Tuning an antibody against a HEAT repeat protein

The target is a HEAT repeat domain-containing protein from Carnobacterium maltaromaticum, or possibly one domain of it. The site is a mostly helical surface that mixes hydrophobic and polar side chains.

Target sequence: MYNELDNYLSSEFSVDYWSDEGINIAVTTVENFSEDDWKLLVINASEKSPDWQVKLANVLGDFTTENSVSILISLLGSSNDEVIEAAIDSIRGMTHLDVFKNTEVRKLISVKMDQLKDKNSLLTNLIINDLKEKLVDREK

Starting antibody Fv: VH: EVQLQQSGPELVQPGASVKISCKTSGYIFILYGMHWVKQSHGKSLEWIGGIYPLQGVTSYKQSFKDKATLTVDKSSSTAYMELNSLTSEDSAVYYCATGRFAYWGQGTLVTVSA VL: DILLTQSPAILSVSPGERVSFSCRASQSVGNYLHWFQQRINGSPRLLIEYGTKLASGIPSRFSGSGSGTDFTLTINSVESEDIADYYCQQSKQVPYTFGSGTKLEIK

Computed backbone of the complex, before any changes:
């Protein structure tokens, strides 16, 4: 299952194909992950190319679990702003998970949101504002 | 500035154990994996394994599974590698390195007296 | 395990010359091939990541090319500070592996 996902995410896709159809194949593959598959994903994901990592972040958005969110958080370590944005977009649906009880995790996300502000994208700003609001609620 | 500061050189007897530390600063410790690499005199670099502090996952090259144990102390941002049952073949320089091998420690020389 | 074969073992050149280092993988690693420099008594230093991307703080005289199984590191005009060992490393799959290295000597 992990190798199947890796090979698939390594492929070249048009933006339209990926968003309309291609992502669903990857989601189906991850639905069948064993704990060993998740471990391999943890080990390998941060070493993959930015394009691979953006696709992974999109896929993990469908999995509201500690396994998924922990990998999304690790992707925030990327030097590539597209990876960071994709990870933040998927994290927005997961702020109720236990990992967000950790103050250092919340601080990390705040720093990364600030890094993205200079992009001036309307969509990016909407994503950032939504996540900020949810993290404020978590601090209660 | 990212820094990885390793513990000092070790001179040990065969059969002993050694625990090497790698104290980090200048980056968010839980965000990145930490790798350990062996370099024997006159030889290439050999990946031992990696540890991912956020997820609590470890990965080892098969030849090191019974030799090395990787741990972390998140509160001090420090990674550790313990080498057990030392032999002369374990004499080497050992490095810690961040994920993607972008930053490396200065190395720790381990010498096993024969 | 993915074997990385570097050739030649030693390169000896004069200052200002162009030099190329070869790394061949036993199976495709896509773009997951990286280059490191190690000076005498130093730690490895990342030069090139993902086959072609110059790492932060690395002089532009260094460049990388190739994908799949055949990779090249190039120094456009060698300087005396480039005396070092050079290693390739793959991150396509665990266990991660390094090449045997190429020593650069300056005449």

Structures and outcomes alike are computer predictions, and none comes from an assay. Antibody residues are marked VH or VL and numbered sequentially along each chain; unmarked residues are the target's. Each trial alters the parent sequence, meaning the best design so far.

Problem 1. VH L31 rests against I73, L76, G77 and L108, while VH R100 touches E47 and hydrogen-bonds to it through its own backbone. What does VH L31->E / VH R100->H do?

Solution. Predicted affinity rises, and this becomes the parent sequence. VH E31 gives up I73 and L76 but forms a salt bridge with K112. VH H100 hydrogen-bonds to E47 and the S46 backbone, and VH I28 and VH I30 gain contacts around E104. Better polar pairing may explain the gain, though neither change is isolated.

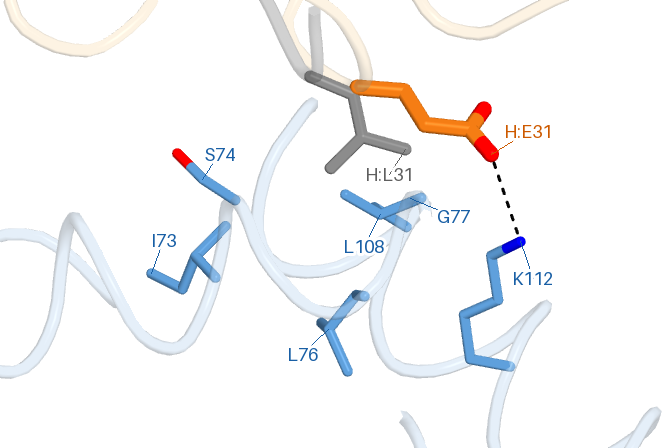
VH L31->E, with the old side chain gray, the new one orange, and target residues including L108 and K112 blue. In every panel, a dashed line is a polar contact in that particular model; a bond that most other predictions lack is treated as absent in the text.

Problem 2. VH V57 touches K39, V42 and I43. VL Y32 lies against K48 and S49, hydrogen-bonding to the latter. How does VH V57->A / VL Y32->F fare?

Solution. By the model, this design is less likely to bind, so it is dropped. Alanine only grazes V42, and phenylalanine keeps its packing but lacks the hydroxyl that bonded to S49. Either loss could be responsible.

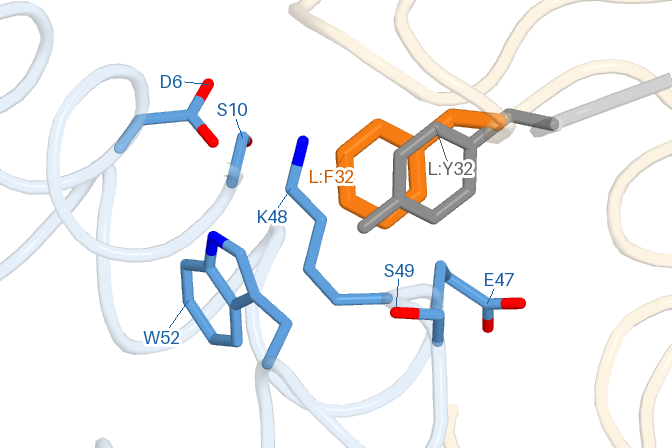
VL Y32->F with target residues K48, S49 and W52.

Problem 3. VH I28 meets E104, K107 and L108, and VH V57 meets K39, V42 and I43. What follows from VH I28->N / VH V57->M?

Solution. Predicted affinity falls sharply, and the parent sequence stays. Asparagine keeps L108 and bonds to the E104 backbone but leaves K107. Methionine loses I43, and VH Y52 loses its bond to that residue's backbone. The new hydrogen bond may be poor compensation for a hydrophobic side chain.

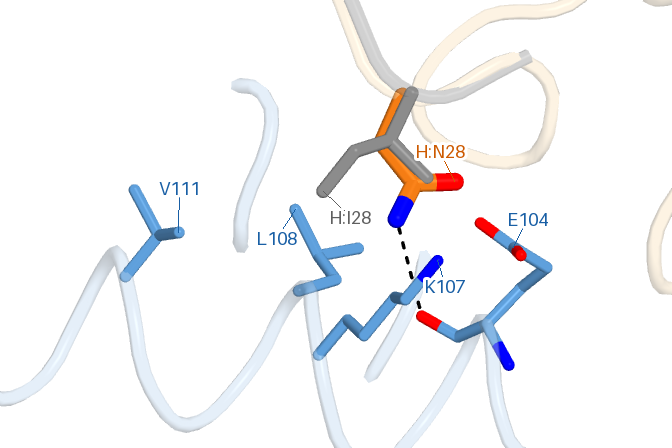
VH I28->N with target residues E104, K107 and L108.

Problem 4. VH G99 makes no lasting target contact, and VL S91 only brushes E47. What is the effect of VH G99->T / VL S91->V?

Solution. The pair is predicted to stabilize the complex and joins the parent sequence. Threonine now rests on S46, while valine still only brushes E47. Filling space or stiffening a glycine-containing loop could help, but the credit cannot be divided.

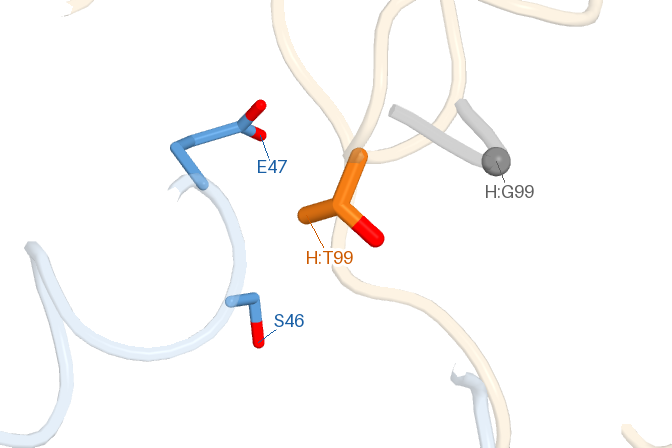
VH G99->T with target residues S46 and E47, the old binder overlaid on the new pose.

Problem 5. VH S59 sits against I43, and VL Y96 against E47. What happens with VH S59->V / VL Y96->A?

Solution. Predicted affinity is about the same, and neither change is kept. Valine retains I43, while alanine leaves the target. VL V91 moves onto E47, and VL Y50 loses its bond to that backbone. The contact made by VL Y96 seems replaceable.

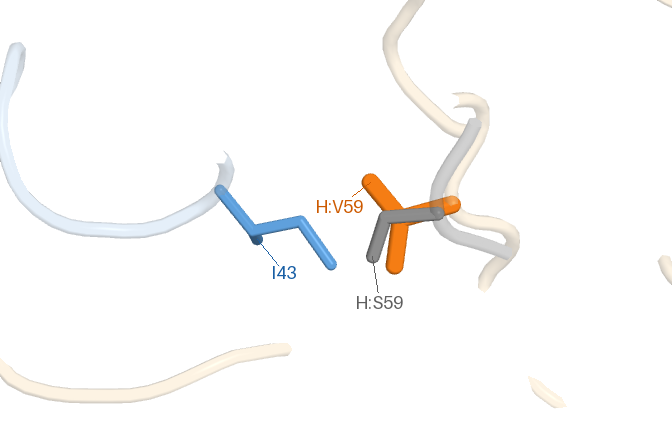
VH S59->V with target residue I43.

Problem 6. VH I30 contacts E104 and V105, and VH L54 contacts S70 and I73. How does VH I30->Q / VH L54->Y compare?

Solution. The model makes binding far less likely, and the pair is discarded. Tyrosine keeps leucine's partners, but glutamine finds no stable contact and VH I28 loses K107. Weaker hydrophobic packing by the first VH loop is a plausible cause, though tyrosine's bulk may contribute.

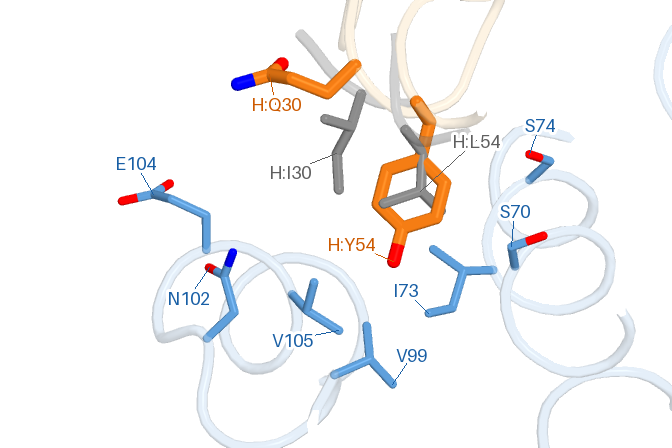
VH I30->Q / VH L54->Y with target residues S70, I73, E104 and V105.

Problem 7. In the parent sequence, VH V57 touches V42 and I43, and VL Y96 touches E47. What comes of VH V57->L / VL Y96->S?

Solution. Binding is about as likely by the model, so the parent sequence stands. Leucine keeps V42 and trades I43 for K39, while serine has no lasting contact. A similar aliphatic side chain apparently serves beside V42, and the tyrosine again looks dispensable.

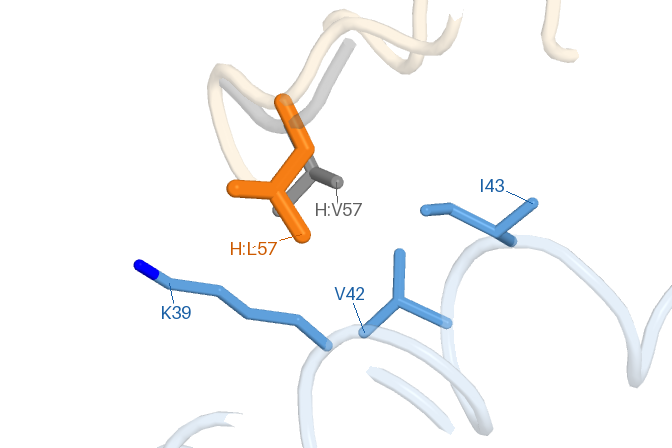
VH V57->L with target residues K39, V42 and I43.

Problem 8. VL Y32 lies on K48 and S49, bonding to the S49 backbone and side chain. VL V91 grazes E47. What does VL Y32->H / VL V91->L bring?

Solution. Predicted affinity holds roughly level, and the pair is not adopted. Histidine keeps the packing and the backbone bond, which phenylalanine lacked, so that bond may be the useful one. Leucine reaches E47, but VL Y50 loses its bond there.

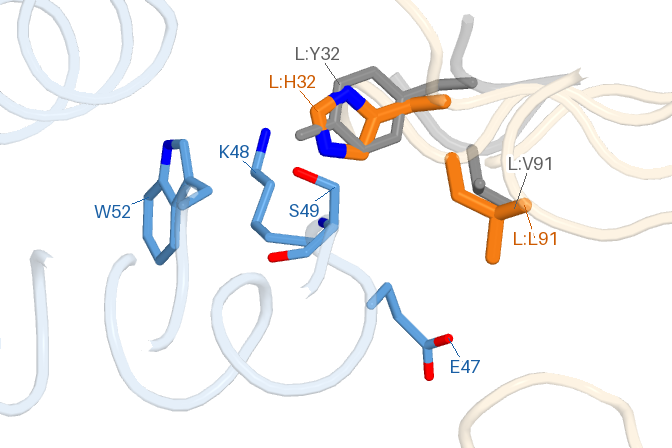
VL Y32->H / VL V91->L with target residues E47, K48 and S49.

Problem 9. VH I30 touches E104 and V105. VH Q55 rests on V42 and S70, hydrogen-bonding to S74 and the S70 backbone. How does VH I30->N / VH Q55->R turn out?

Solution. The changes are predicted to destabilize the complex greatly and are dropped. Asparagine merely skims L108. Arginine shifts toward E66 and N67, bonding to N67 but losing both of glutamine's bonds. It may be too long for the serine pair, and the lost isoleucine packing probably also matters.

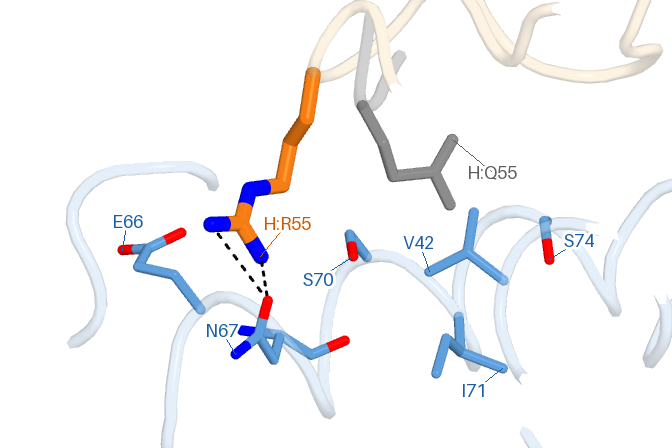
VH Q55->R with target residues E66, N67, S70 and S74.

Problem 10. VH E31 touches L108 and forms a salt bridge with K112. VL Y50 contacts K48 and S49 and bonds to the E47 and K48 backbones. What about VH E31->T / VL Y50->W?

Solution. Predicted affinity hardly moves, leaving the parent sequence in place. Threonine keeps L108 without the salt bridge, and tryptophan lies on S49 and P50 without the hydrogen bonds. Those polar links may be inessential, or the new packing may offset their loss.

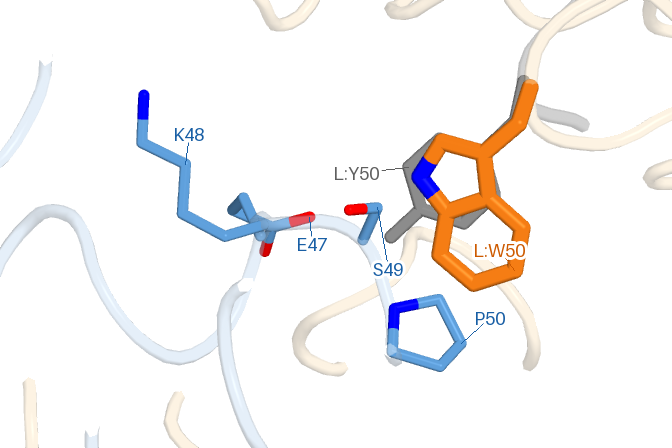
VL Y50->W with target residues E47, K48, S49 and P50.

Problem 11. VH Q55 touches V42 and bonds to S70 and S74, while VL Y96 meets E47. Where does VH Q55->L / VL Y96->P lead?

Solution. Predicted affinity falls, so neither change survives. Leucine touches only S70, proline has no stable contact, and VH Y52 shifts from I43 to S74. Since earlier replacements of VL Y96 were tolerated, glutamine's lost bonds are the likelier cause, although proline could distort its loop.

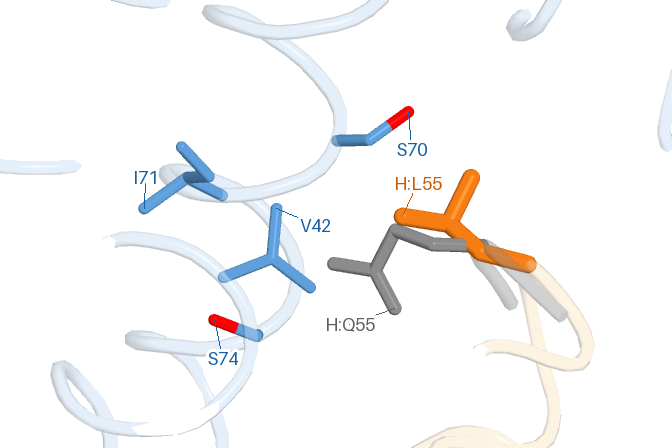
VH Q55->L with target residues V42, S70 and S74.

Problem 12. VH I28 lies against K107 and L108, and VH E31 touches L108 and pairs with K112. What results from VH I28->Q / VH E31->D?

Solution. This design is much less likely to bind, by the model, and is set aside. Glutamine only grazes Q115, aspartate only grazes K112, and VH I30 loses E104 and V105. The first VH loop seems to loosen, perhaps because both replacements suit L108 poorly.

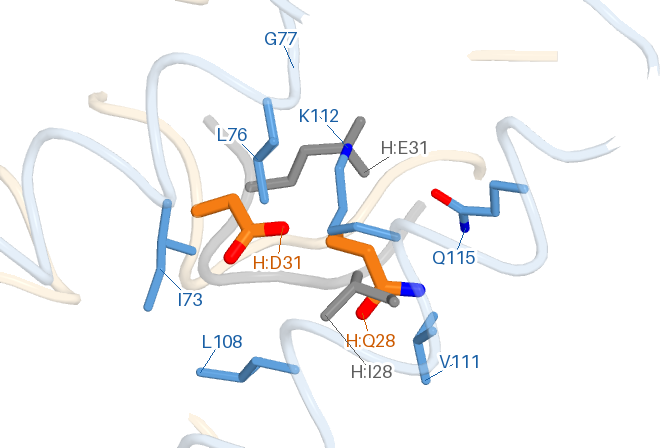
VH I28->Q / VH E31->D with target residues L108, K112 and Q115.

Problem 13. VH I30 contacts E104 and V105, while VL V94 skims I43 and N44. How does VH I30->L / VL V94->L perform?

Solution. The predicted stability of the complex is essentially unchanged, and the parent sequence remains. VH L30 keeps E104 but not V105, and VL L94 stays marginal. Leucine probably preserves enough of isoleucine's aliphatic character.

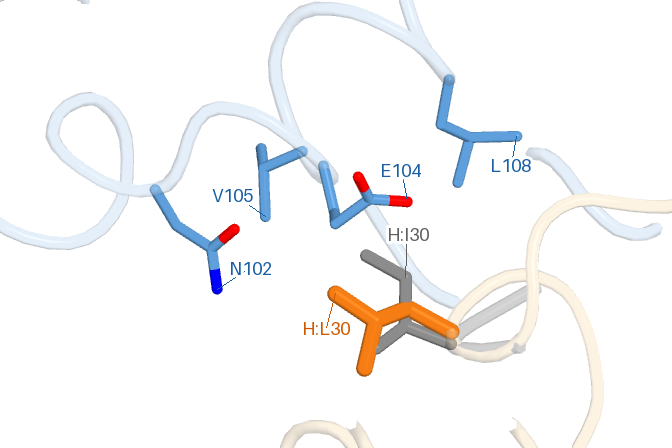
VH I30->L with target residues E104, V105 and L108.

Problem 14. VH Y32 rests on G77, and VL V94 brushes I43 and N44. What does VH Y32->W / VL V94->P do?

Solution. The model finds binding about equally likely, so the pair is not kept. Tryptophan stays on G77 and adds a bond to its backbone, while proline remains peripheral. The contacts do not explain why the added bond brings no gain.

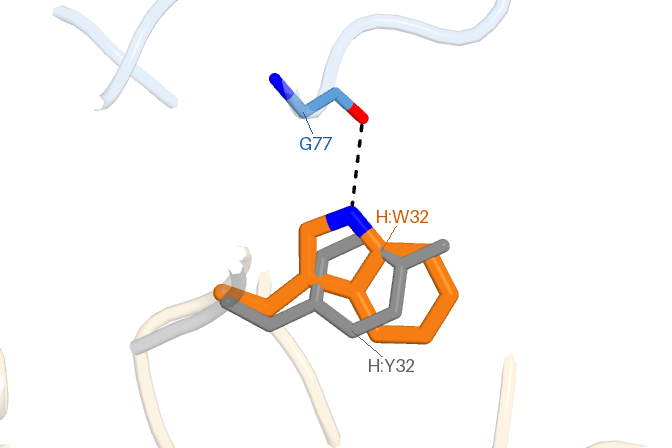
VH Y32->W with target residue G77.

Problem 15. VH I30 meets E104 and V105, and VH L54 meets S70 and I73. What is the outcome of VH I30->F / VH L54->N?

Solution. The pair is predicted to destabilize the complex and is rejected. Phenylalanine keeps only E104, and asparagine bonds to the S70 backbone but leaves I73. Leucine at VH 30 also lost V105 without evident cost, so the lost I73 contact or the ring's shape is more suspect.

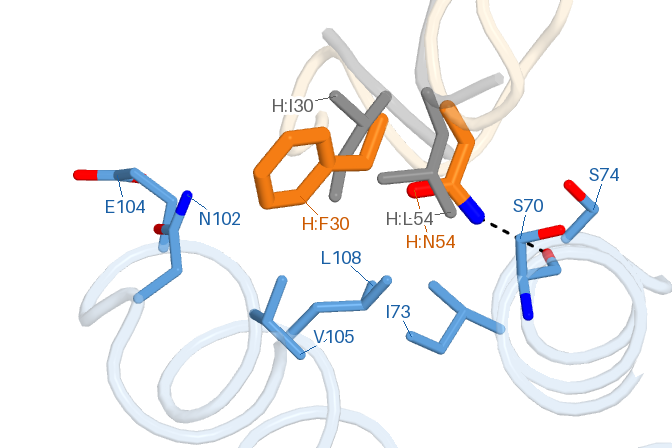
VH I30->F / VH L54->N with target residues S70, I73, E104 and V105.

The best design comes from trial 4 and carries VH L31->E / VH G99->T / VH R100->H / VL S91->V. By the model, it is far more likely to bind than the starting antibody, and its interface is predicted with confidence.

Final sequence: VH: EVQLQQSGPELVQPGASVKISCKTSGYIFIEYGMHWVKQSHGKSLEWIGGIYPLQGVTSYKQSFKDKATLTVDKSSSTAYMELNSLTSEDSAVYYCATTHFAYWGQGTLVTVSA VL: DILLTQSPAILSVSPGERVSFSCRASQSVGNYLHWFQQRINGSPRLLIEYGTKLASGIPSRFSGSGSGTDFTLTINSVESEDIADYYCQQVKQVPYTFGSGTKLEIK

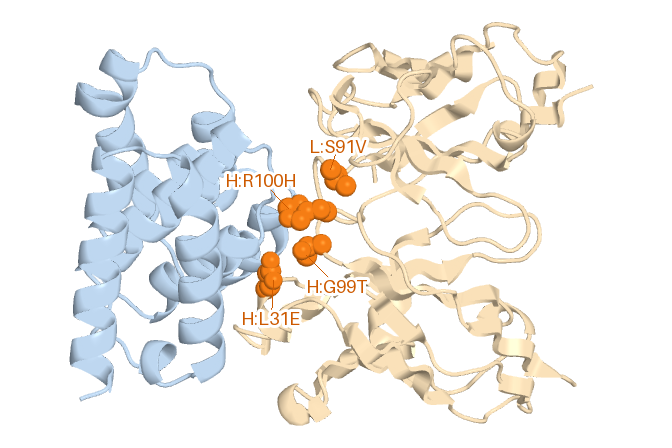
The final complex, with the target pale blue, the binder pale orange, and side chains that differ from the start as orange spheres.

What does this target want? Because changes came in pairs, each preference is an inference. The predictions favor aliphatic side chains at VH 28 and VH 30 against the helix bearing E104 to L108, at VH 54 against I73, and at VH 57 against V42. They also favor glutamine at VH 55 for S70 and S74, and a hydrogen-bonding ring at VL 32 for S49. Threonine at VH 99 and histidine at VH 100, by S46 and E47, each belong to a favored pair, with valine at VL 91 and glutamate at VH 31 respectively.

The predictions leave latitude at VL 94 and VL 96, and accept threonine at VH 31 and tryptophan at VH 32 or VL 50. They disfavor designs that put polar amides at VH 28, VH 30 or VH 54, or that give up the hydrogen bonds of VH Q55.